Antibody variants against an Alba-like protein from Paramecium

The surface this antibody Fv covers is a largely hydrophobic helix face and a neighbouring strand, bordered by lysines and arginines. It belongs to a Paramecium DNA/RNA-binding protein with an Alba-like domain. All structures here are modelled, and every effect on binding comes from a computed interface score rather than a measurement.

Target: MDQKKKNPIDPKDKVFQLRGSAKPRTSYFVSKIFLKKFDEVEIHALGDAISGAVRCAETLQRQGLATIQKIETLTQQLENRQKVKIIVSLKVTPDGKRRINEEIKQ

Starting antibody: VH: QVQLVQSGAEVKKPGASVKVSCKASGYTFTKYYIHWVRQAPGQGLEWMGYISAKSGKTNYHQNFKDRVTMTRDTSISTAYMELSRLRSDDTAVYYCARQLQHDDFNFPFDPWGQGTTVTVSS VL: DIVMSQSPSSLSASVGDRVTITCKSSQSLPTSFENLPSLAWYQQKPGKSPKLLIYWGRLEASGVPDRFSGSGSGTDFTLTISSLQPEDFATYYCQQSSKGTTFGQGTKLEIK

Co-folded model of the target and the binder:
């Protein structure tokens, strides 16, 4: 049986982008699935979704599930306005991997 | 292991009702929806509706809303689907399937029950 | 209902071939996440219940071999088997869950 980690991981695999409508507990849960599958997660958000991304990342770190590796900001031009975008990169902690596996049964 | 185990095959006459059970084990029953999907012989999958194991609230596909009743008993981790006023074209395999219940987000169906064959014949 | 159209309806292929099955939805399948559509793929072998392969358009379910992958966005989605194996003989269904639930009509895959 082949392990998924034998093949190179496309950088986009670990990425998700929040909408402003994403609820905190949903974002947190989806992040845990990504951390389980990829050992990492890269959270993207535009405009009013930015606070949700920051909250999600801070919660993951405060709970000891992951550490924030990098925070990037940029301005993205959309039609007739600009929006600020945030990108937060996180890596699962060893204890976080164990705890997430126990919480999320197959 | 996470499992959904369904009741056995049924043979019914037109006009009768059938009630299929789906017993869950290996997980927290009340965190999930239970969906019901049927498959007529040689045909594809047809979604019938779901029930929230937590609240008991249901959502039925329009094609079945007049004839289907979905219930659950949290004390024995079991969901039920009852289809009334059966006709020959209700002959199918009926599956239950689990979906994690979460705000504003759609999880896949995993796992499925083994299926219950219901045959409706005169 | 959101209509899900699969193509082809059936195909035959040899062991080792790369196989692509497509699924088109009548409208986009959004979630509260931009790049995680409400789209799943299932495998069903004769006499068996469906088995989850891919969810949110591209994430592989636990235990699914590396040769299975999903891609696509908007209304166009693809399931790919990179090197077909004898045990992959089955019918494959796509599923949307954005508004209610709708399955594609299925794609029957036969191994030569």
């Amino acid at each position: 049986m082949d392990q998924k980690k034998k093949n190179p991981i496309d950088p986009k695999d670990k990425v998700f982008q929040l909408r402003g409508s994403a609820k905190p507990r949903t974002s947190y849960f989806v992040s845990k699935i990504f951390l389980k599958k990829f050992d990492e997660v890269e959270i993207h958000a535009l405009g009013d979704a930015i606070s949700g991304a920051v909250r999600c990342a801070e919660t993951l770190q405060r709970q000891g599930l992951a550490t924030i590796q990098k925070i990037e900001t940029l301005t993205q031009q959309l039609e007739n306005r600009q929006k600020v975008k945030i990108i937060v990169s996180l890596k699962v902690t060893p204890d976080g991997k164990r705890r997430i596996n126990e919480e999320i049964k197959q | 292991q996470v499992q959904l185990v369904q009741s056995g095959a049924e043979v019914k006459k037109p006009g009768a009702s059938v009630k299929v059970s789906c017993k869950a084990s290996g997980y927290t029953f009340t965190k999930y929806y239970i969906h019901w999907v049927r498959q007529a012989p040689g045909q594809g999958l047809e979604w019938m509706g779901y029930i929230s194991a937590k609240s008991g609230k249901t959502n039925y596909h329009q094609n079945f809303k007049d004839r289907v009743t979905m219930t659950r008993d949290t004390s024995i981790s079991t969901a039920y689907m009852e289809l009334s006023r059966l006709r020959s074209d209700d002959t199918a395999v009926y599956y239950c399937a689990r979906q994690l219940q979460h705000d504003d987000f759609n999880f896949p169906f995993d796992p499925w029950g083994q299926g219950t064959t219901v045959t409706v014949s005169s | 209902d959101i209509v899900m159209s699969q193509s082809p309806s059936s195909l035959s292929a040899s062991v080792g071939d790369r196989v692509t099955i497509t699924c088109k939805s009548s409208q986009s399948l959004p979630t509260s996440f931009e790049n995680l559509p409400s789209l799943a793929w299932y495998q069903q072998k004769p006499g068996k219940s469906p088995k989850l392969l891919i969810y949110w358009g591209r994430l592989e379910a636990s235990g699914v071999p590396d040769r299975f992958s999903g891609s696509g966005s908007g209304t166009d989605f693809t399931l790919t088997i990179s090197s077909l194996q004898p045990e992959d003989f089955a019918t494959y269904y796509c599923q949307q869950s954005s508004k209610g639930t709708t399955f594609g009509q299925g794609t029957k895959l036969e191994i030569k």

Numbering is sequential along each chain. Antibody residues are marked heavy or light, and unmarked residues are the target's. Each step edits the parent, the best design so far.

1. What do heavy F107L and light P30D do, where the phenylalanine rests on F29 and the proline grazes R19? The pair comes out ahead in the prediction and is kept. The leucine still meets F29, while the aspartate forms a salt bridge with R19. That charge pairing plausibly helps, though this step cannot separate the edits.

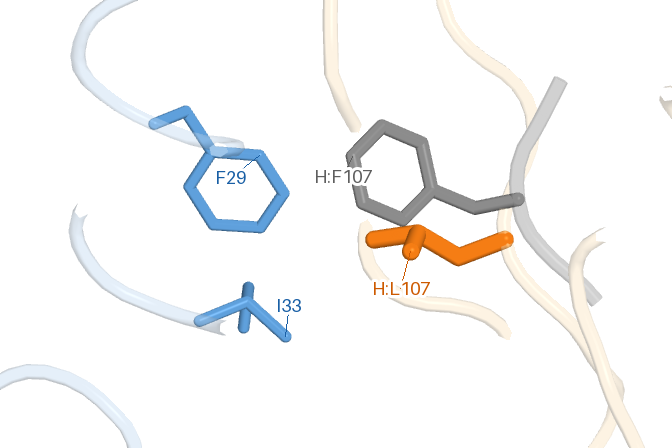
Heavy F107L beside F29 and I33, with the old side chain gray, the new one orange and target residues blue. In every panel, a dashed line is a polar contact in that particular model; a bond that most other predictions lack is treated as absent in the text.

2. Heavy K31 brushes E103, and heavy F105 lies against T26 and V30, so how do heavy K31S and F105V fare? The modelled interface improves, and both carry forward. The serine makes no lasting contact, but the valine keeps both neighbours and adds F29. The heavy chain also gains contacts with K105 and Q106. A compact side chain may fit the helix better, although neither edit is tested alone.

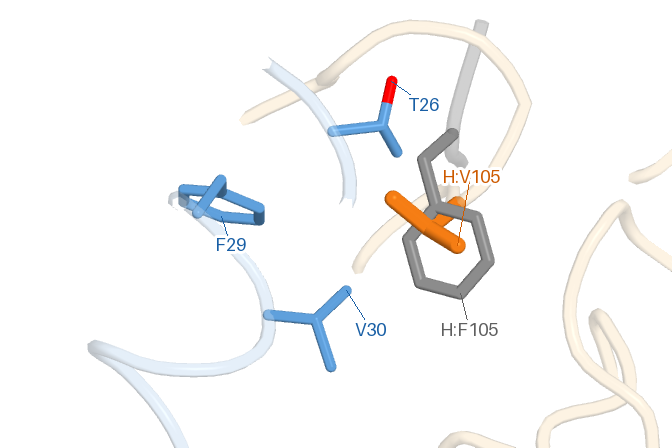
Heavy F105V with T26, F29 and V30.

3. What about light T31D, at a threonine whose backbone hydrogen-bonds to R19? It ranks far lower, and the parent stays. The backbone bond survives, while heavy-chain contacts with K105 and Q106 disappear. The local contacts do not explain the drop, though another acid near light D30 and E34 might strain the loop.

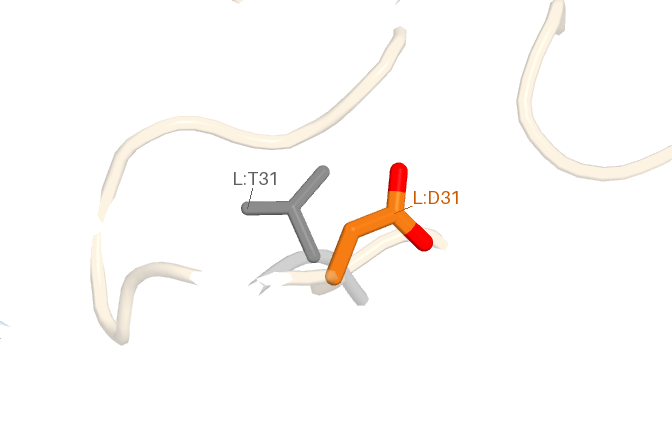
Light T31D, with no target residue near enough to draw.

4. Heavy Y32 skims E103, I104 and K105, and heavy R98 hydrogen-bonds to the K105 backbone. What follows from heavy Y32E and R98N? They are predicted to diminish binding and are dropped. The glutamate finds no stable partner, and the asparagine only grazes Q106. Asparagine may be too short to replace arginine, and an acid may be unwelcome near E103.

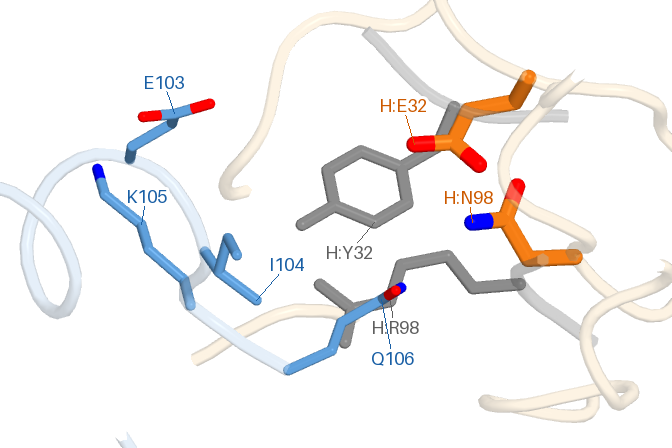
Heavy R98N and Y32E with E103, I104, K105 and Q106.

5. How do heavy D103S and D104Y compare, when the first aspartate pairs with R25 and hydrogen-bonds to T26, and the second hardly reaches T26? The variant is far inferior by the score and is set aside. The tyrosine settles against K23 and T26, but the serine holds nothing, and heavy H102 leaves R25. The new packing probably cannot repay the lost polar bonds.

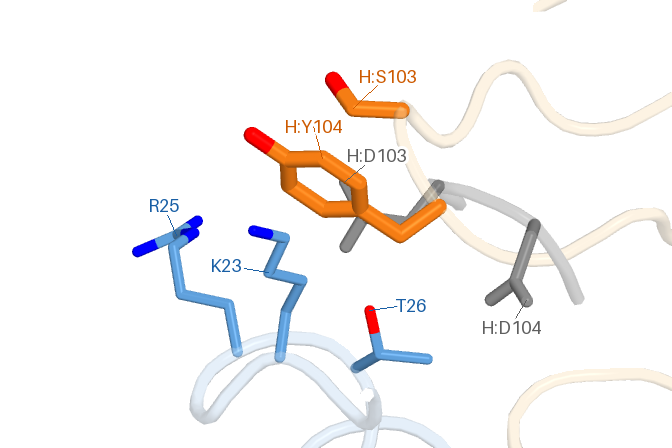
Heavy D103S and D104Y with K23, R25 and T26.

6. Heavy D110 brushes Q106, while light E34 lies along Q17 and R19, bonding backbone to backbone with the first and forming a salt bridge with the second. Do heavy D110S and light E34D matter? The ranking is about level, so the parent remains. The serine has no steady partner, but the aspartate keeps both bonds, suggesting that a shorter acid can serve here.

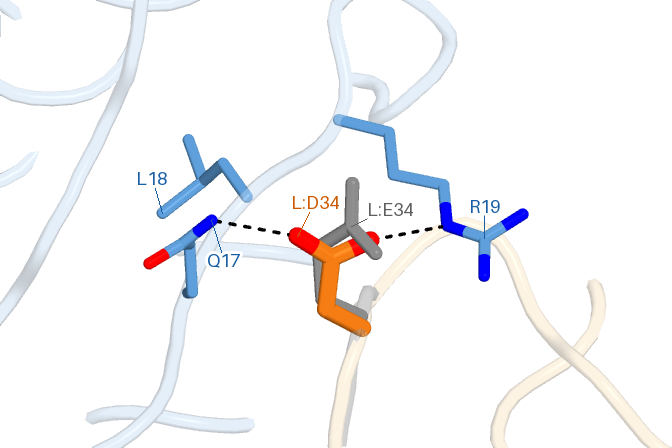
Light E34D with Q17, L18 and R19.

7. What if light E34Q, at that same partner of Q17 and R19, joins light W56S, at a tryptophan covering F29, V30, I33 and F34? The modelled interface deteriorates sharply, and neither is kept. The glutamine holds Q17 but forms no salt bridge, and the serine loses touch with the helix. Uncovering that hydrophobic patch is a likely cost, possibly compounded by the missing charge.

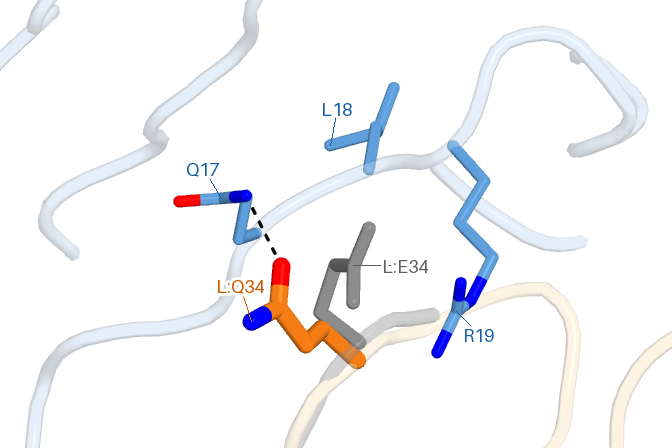
Light E34Q with Q17, L18 and R19.

8. Light R58 hydrogen-bonds to the backbone of D13 and V15, so where does light R58Y land? It roughly ties with the parent in the prediction and is not adopted. The tyrosine leans on P11, and light N35 gains contact with I9 and F16. This packing may offset the lost hydrogen bonds.

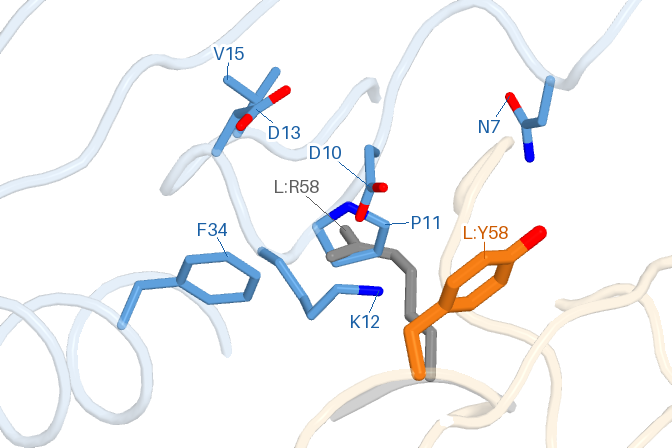
Light R58Y with N7, D10, P11, K12, D13, V15 and F34.

9. Light S32 shares a backbone hydrogen bond with R19 and touches S21 and A22, while light F33 nestles among F16, L18, A22, T26, S27 and V30. What comes of light S32I and F33R? They come out far behind in the prediction and are discarded. The antibody binds in a different modelled orientation, with both new residues on F29 and the arginine paired with E103. The phenylalanine's largely nonpolar pocket probably cannot accommodate a charge, though the isoleucine may contribute.

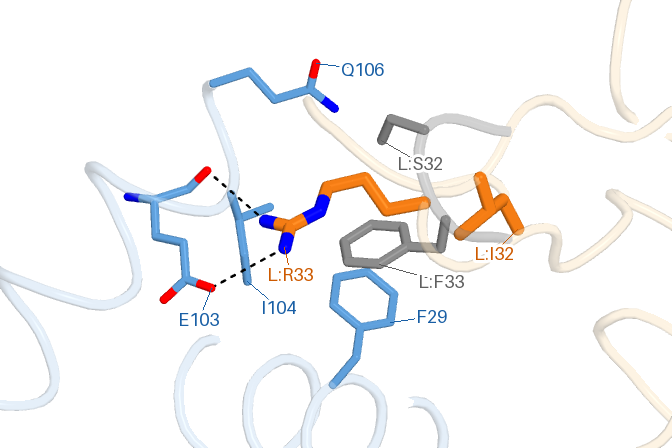
Light F33R and S32I with F29, E103, I104 and Q106, the parent overlaid on the new pose.

10. Does light P37A have an effect, given that the proline makes no regular contact with the target? It is predicted to boost binding and joins the parent. The alanine makes no such contact either, and light L36 leaves F16, so the contacts do not explain the gain. Removing proline's backbone constraint may let the loop settle more comfortably.

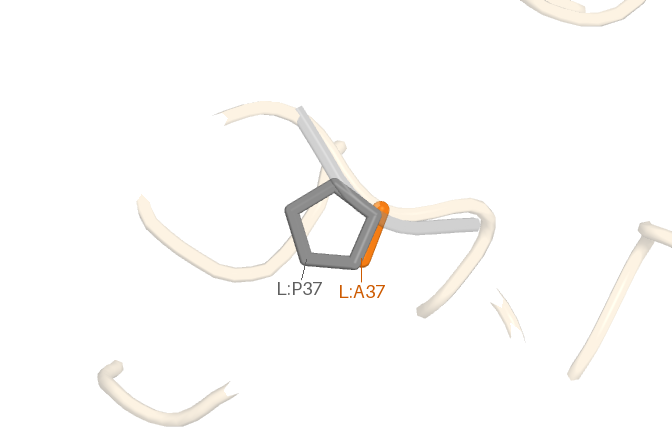
Light P37A, with no target residue within drawing range.

11. How does light S32L fare, at the serine that bonds to the R19 backbone beside S21 and A22? It ranks lower, so serine stays. The leucine keeps those contacts, but heavy D104 replaces heavy D103 on T26, and light L36 leaves V30. Extra bulk may nudge the rest of the interface out of position.

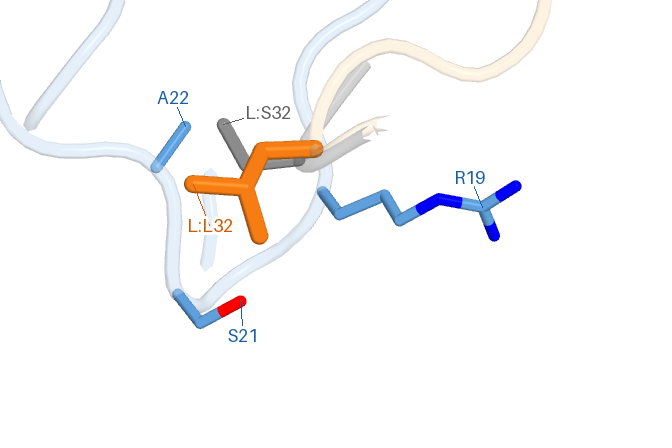
Light S32L with R19, S21 and A22.

12. With heavy Y27 grazing K105 and light E34 holding Q17 and R19, what do heavy Y27M and light E34K bring? The result is inferior by the score, and the parent stands. The methionine likewise only grazes K105. The lysine keeps the backbone bond and packing but loses the salt bridge, making a positive charge beside R19 the likelier cause.

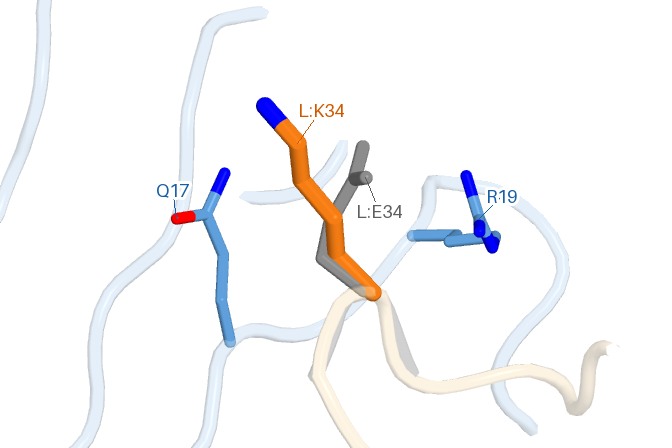
Light E34K with Q17 and R19.

13. What happens with light F33L and E34Y, where the phenylalanine fills the pocket between strand and helix and the glutamate engages Q17 and R19? The modelled interface deteriorates, and both are dropped. The leucine reaches F16, L18 and V30 but loses Q17, A22, T26 and S27. The tyrosine adds L18 but gives up the salt bridge. An underfilled pocket, the lost charge or both could be responsible.

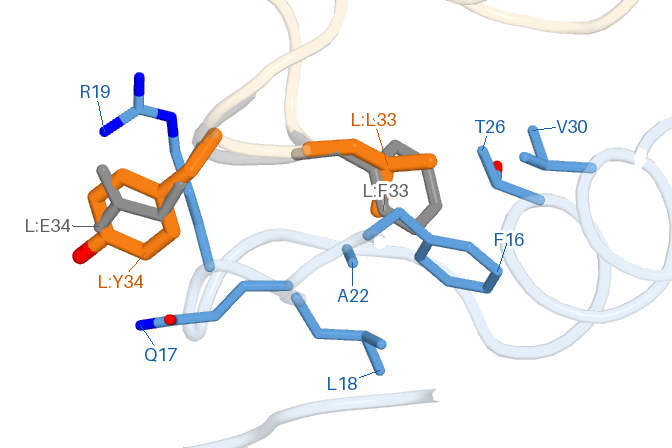
Light F33L and E34Y with F16, Q17, L18, R19, A22, T26 and V30.

14. Heavy G26 only just reaches K105, so does heavy G26Y change anything? Predicted binding is essentially unchanged, and glycine stays. The tyrosine is just as marginal against K105, presumably because this position lies at the rim of the interface.

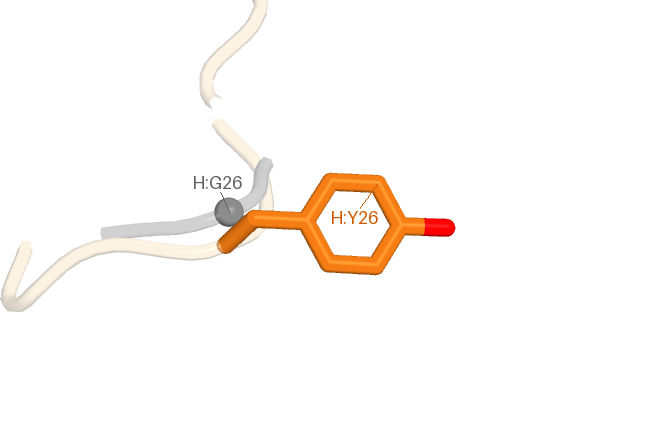
Heavy G26Y, with no target residue close enough to show.

15. What does heavy L107F do, restoring the starting residue where leucine rests on F29 and I33? It comes out behind in the prediction, so leucine is retained. The ring touches the same residues, but heavy V105 loses F29 and heavy D103 yields T26 to heavy D104. This single edit supports a contribution from leucine in step 1, perhaps because the larger ring displaces its loop neighbours.

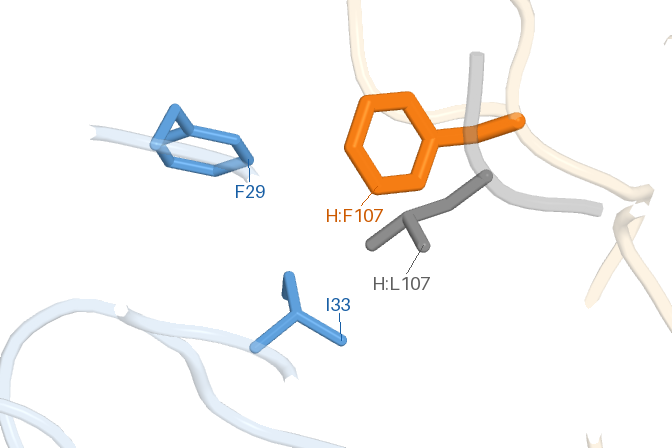
Heavy L107F with F29 and I33.

The best design is the one from step 10, which ranks far higher than the start. It carries heavy K31S, F105V and F107L with light P30D and P37A.

Final antibody: VH: QVQLVQSGAEVKKPGASVKVSCKASGYTFTSYYIHWVRQAPGQGLEWMGYISAKSGKTNYHQNFKDRVTMTRDTSISTAYMELSRLRSDDTAVYYCARQLQHDDVNLPFDPWGQGTTVTVSS VL: DIVMSQSPSSLSASVGDRVTITCKSSQSLDTSFENLASLAWYQQKPGKSPKLLIYWGRLEASGVPDRFSGSGSGTDFTLTISSLQPEDFATYYCQQSSKGTTFGQGTKLEIK

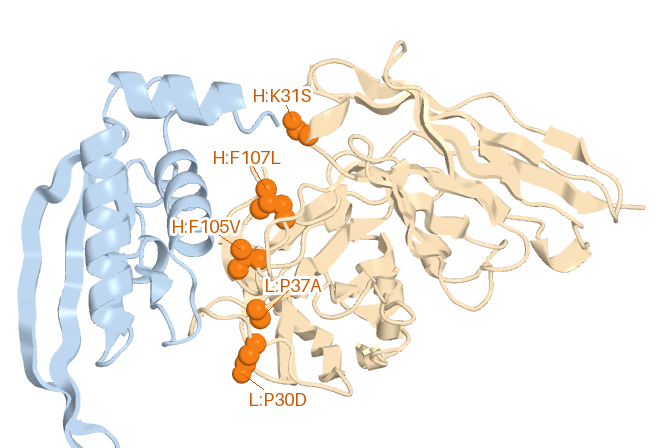
The final complex, with the target pale blue, the antibody pale orange and side chains that differ from the start as orange spheres.

The predictions favor a hydrophobic centre with side chains sized to their sites. Large aromatics appear to suit light F33, in the pocket beside F16 and L18, and light W56, across the helix from F29 to F34. Smaller aliphatic residues, heavy L107 and probably heavy V105, suit the surface around F29. At the edges, the favored designs set acids against arginines: light D30 and either acid at light 34 for R19, and heavy D103 for R25. Backbone hydrogen bonds tie light S32 to R19 and light E34 to Q17, while heavy R98 reaches the K105 backbone. Alanine is preferred to proline at light 37.

Single edits argue against aspartate at light 31, leucine at light 32 and phenylalanine at heavy 107. With less certainty, paired edits argue against shrinking or charging light F33, trimming light W56 or heavy R98, and removing the negative charge at light 34 or heavy 103.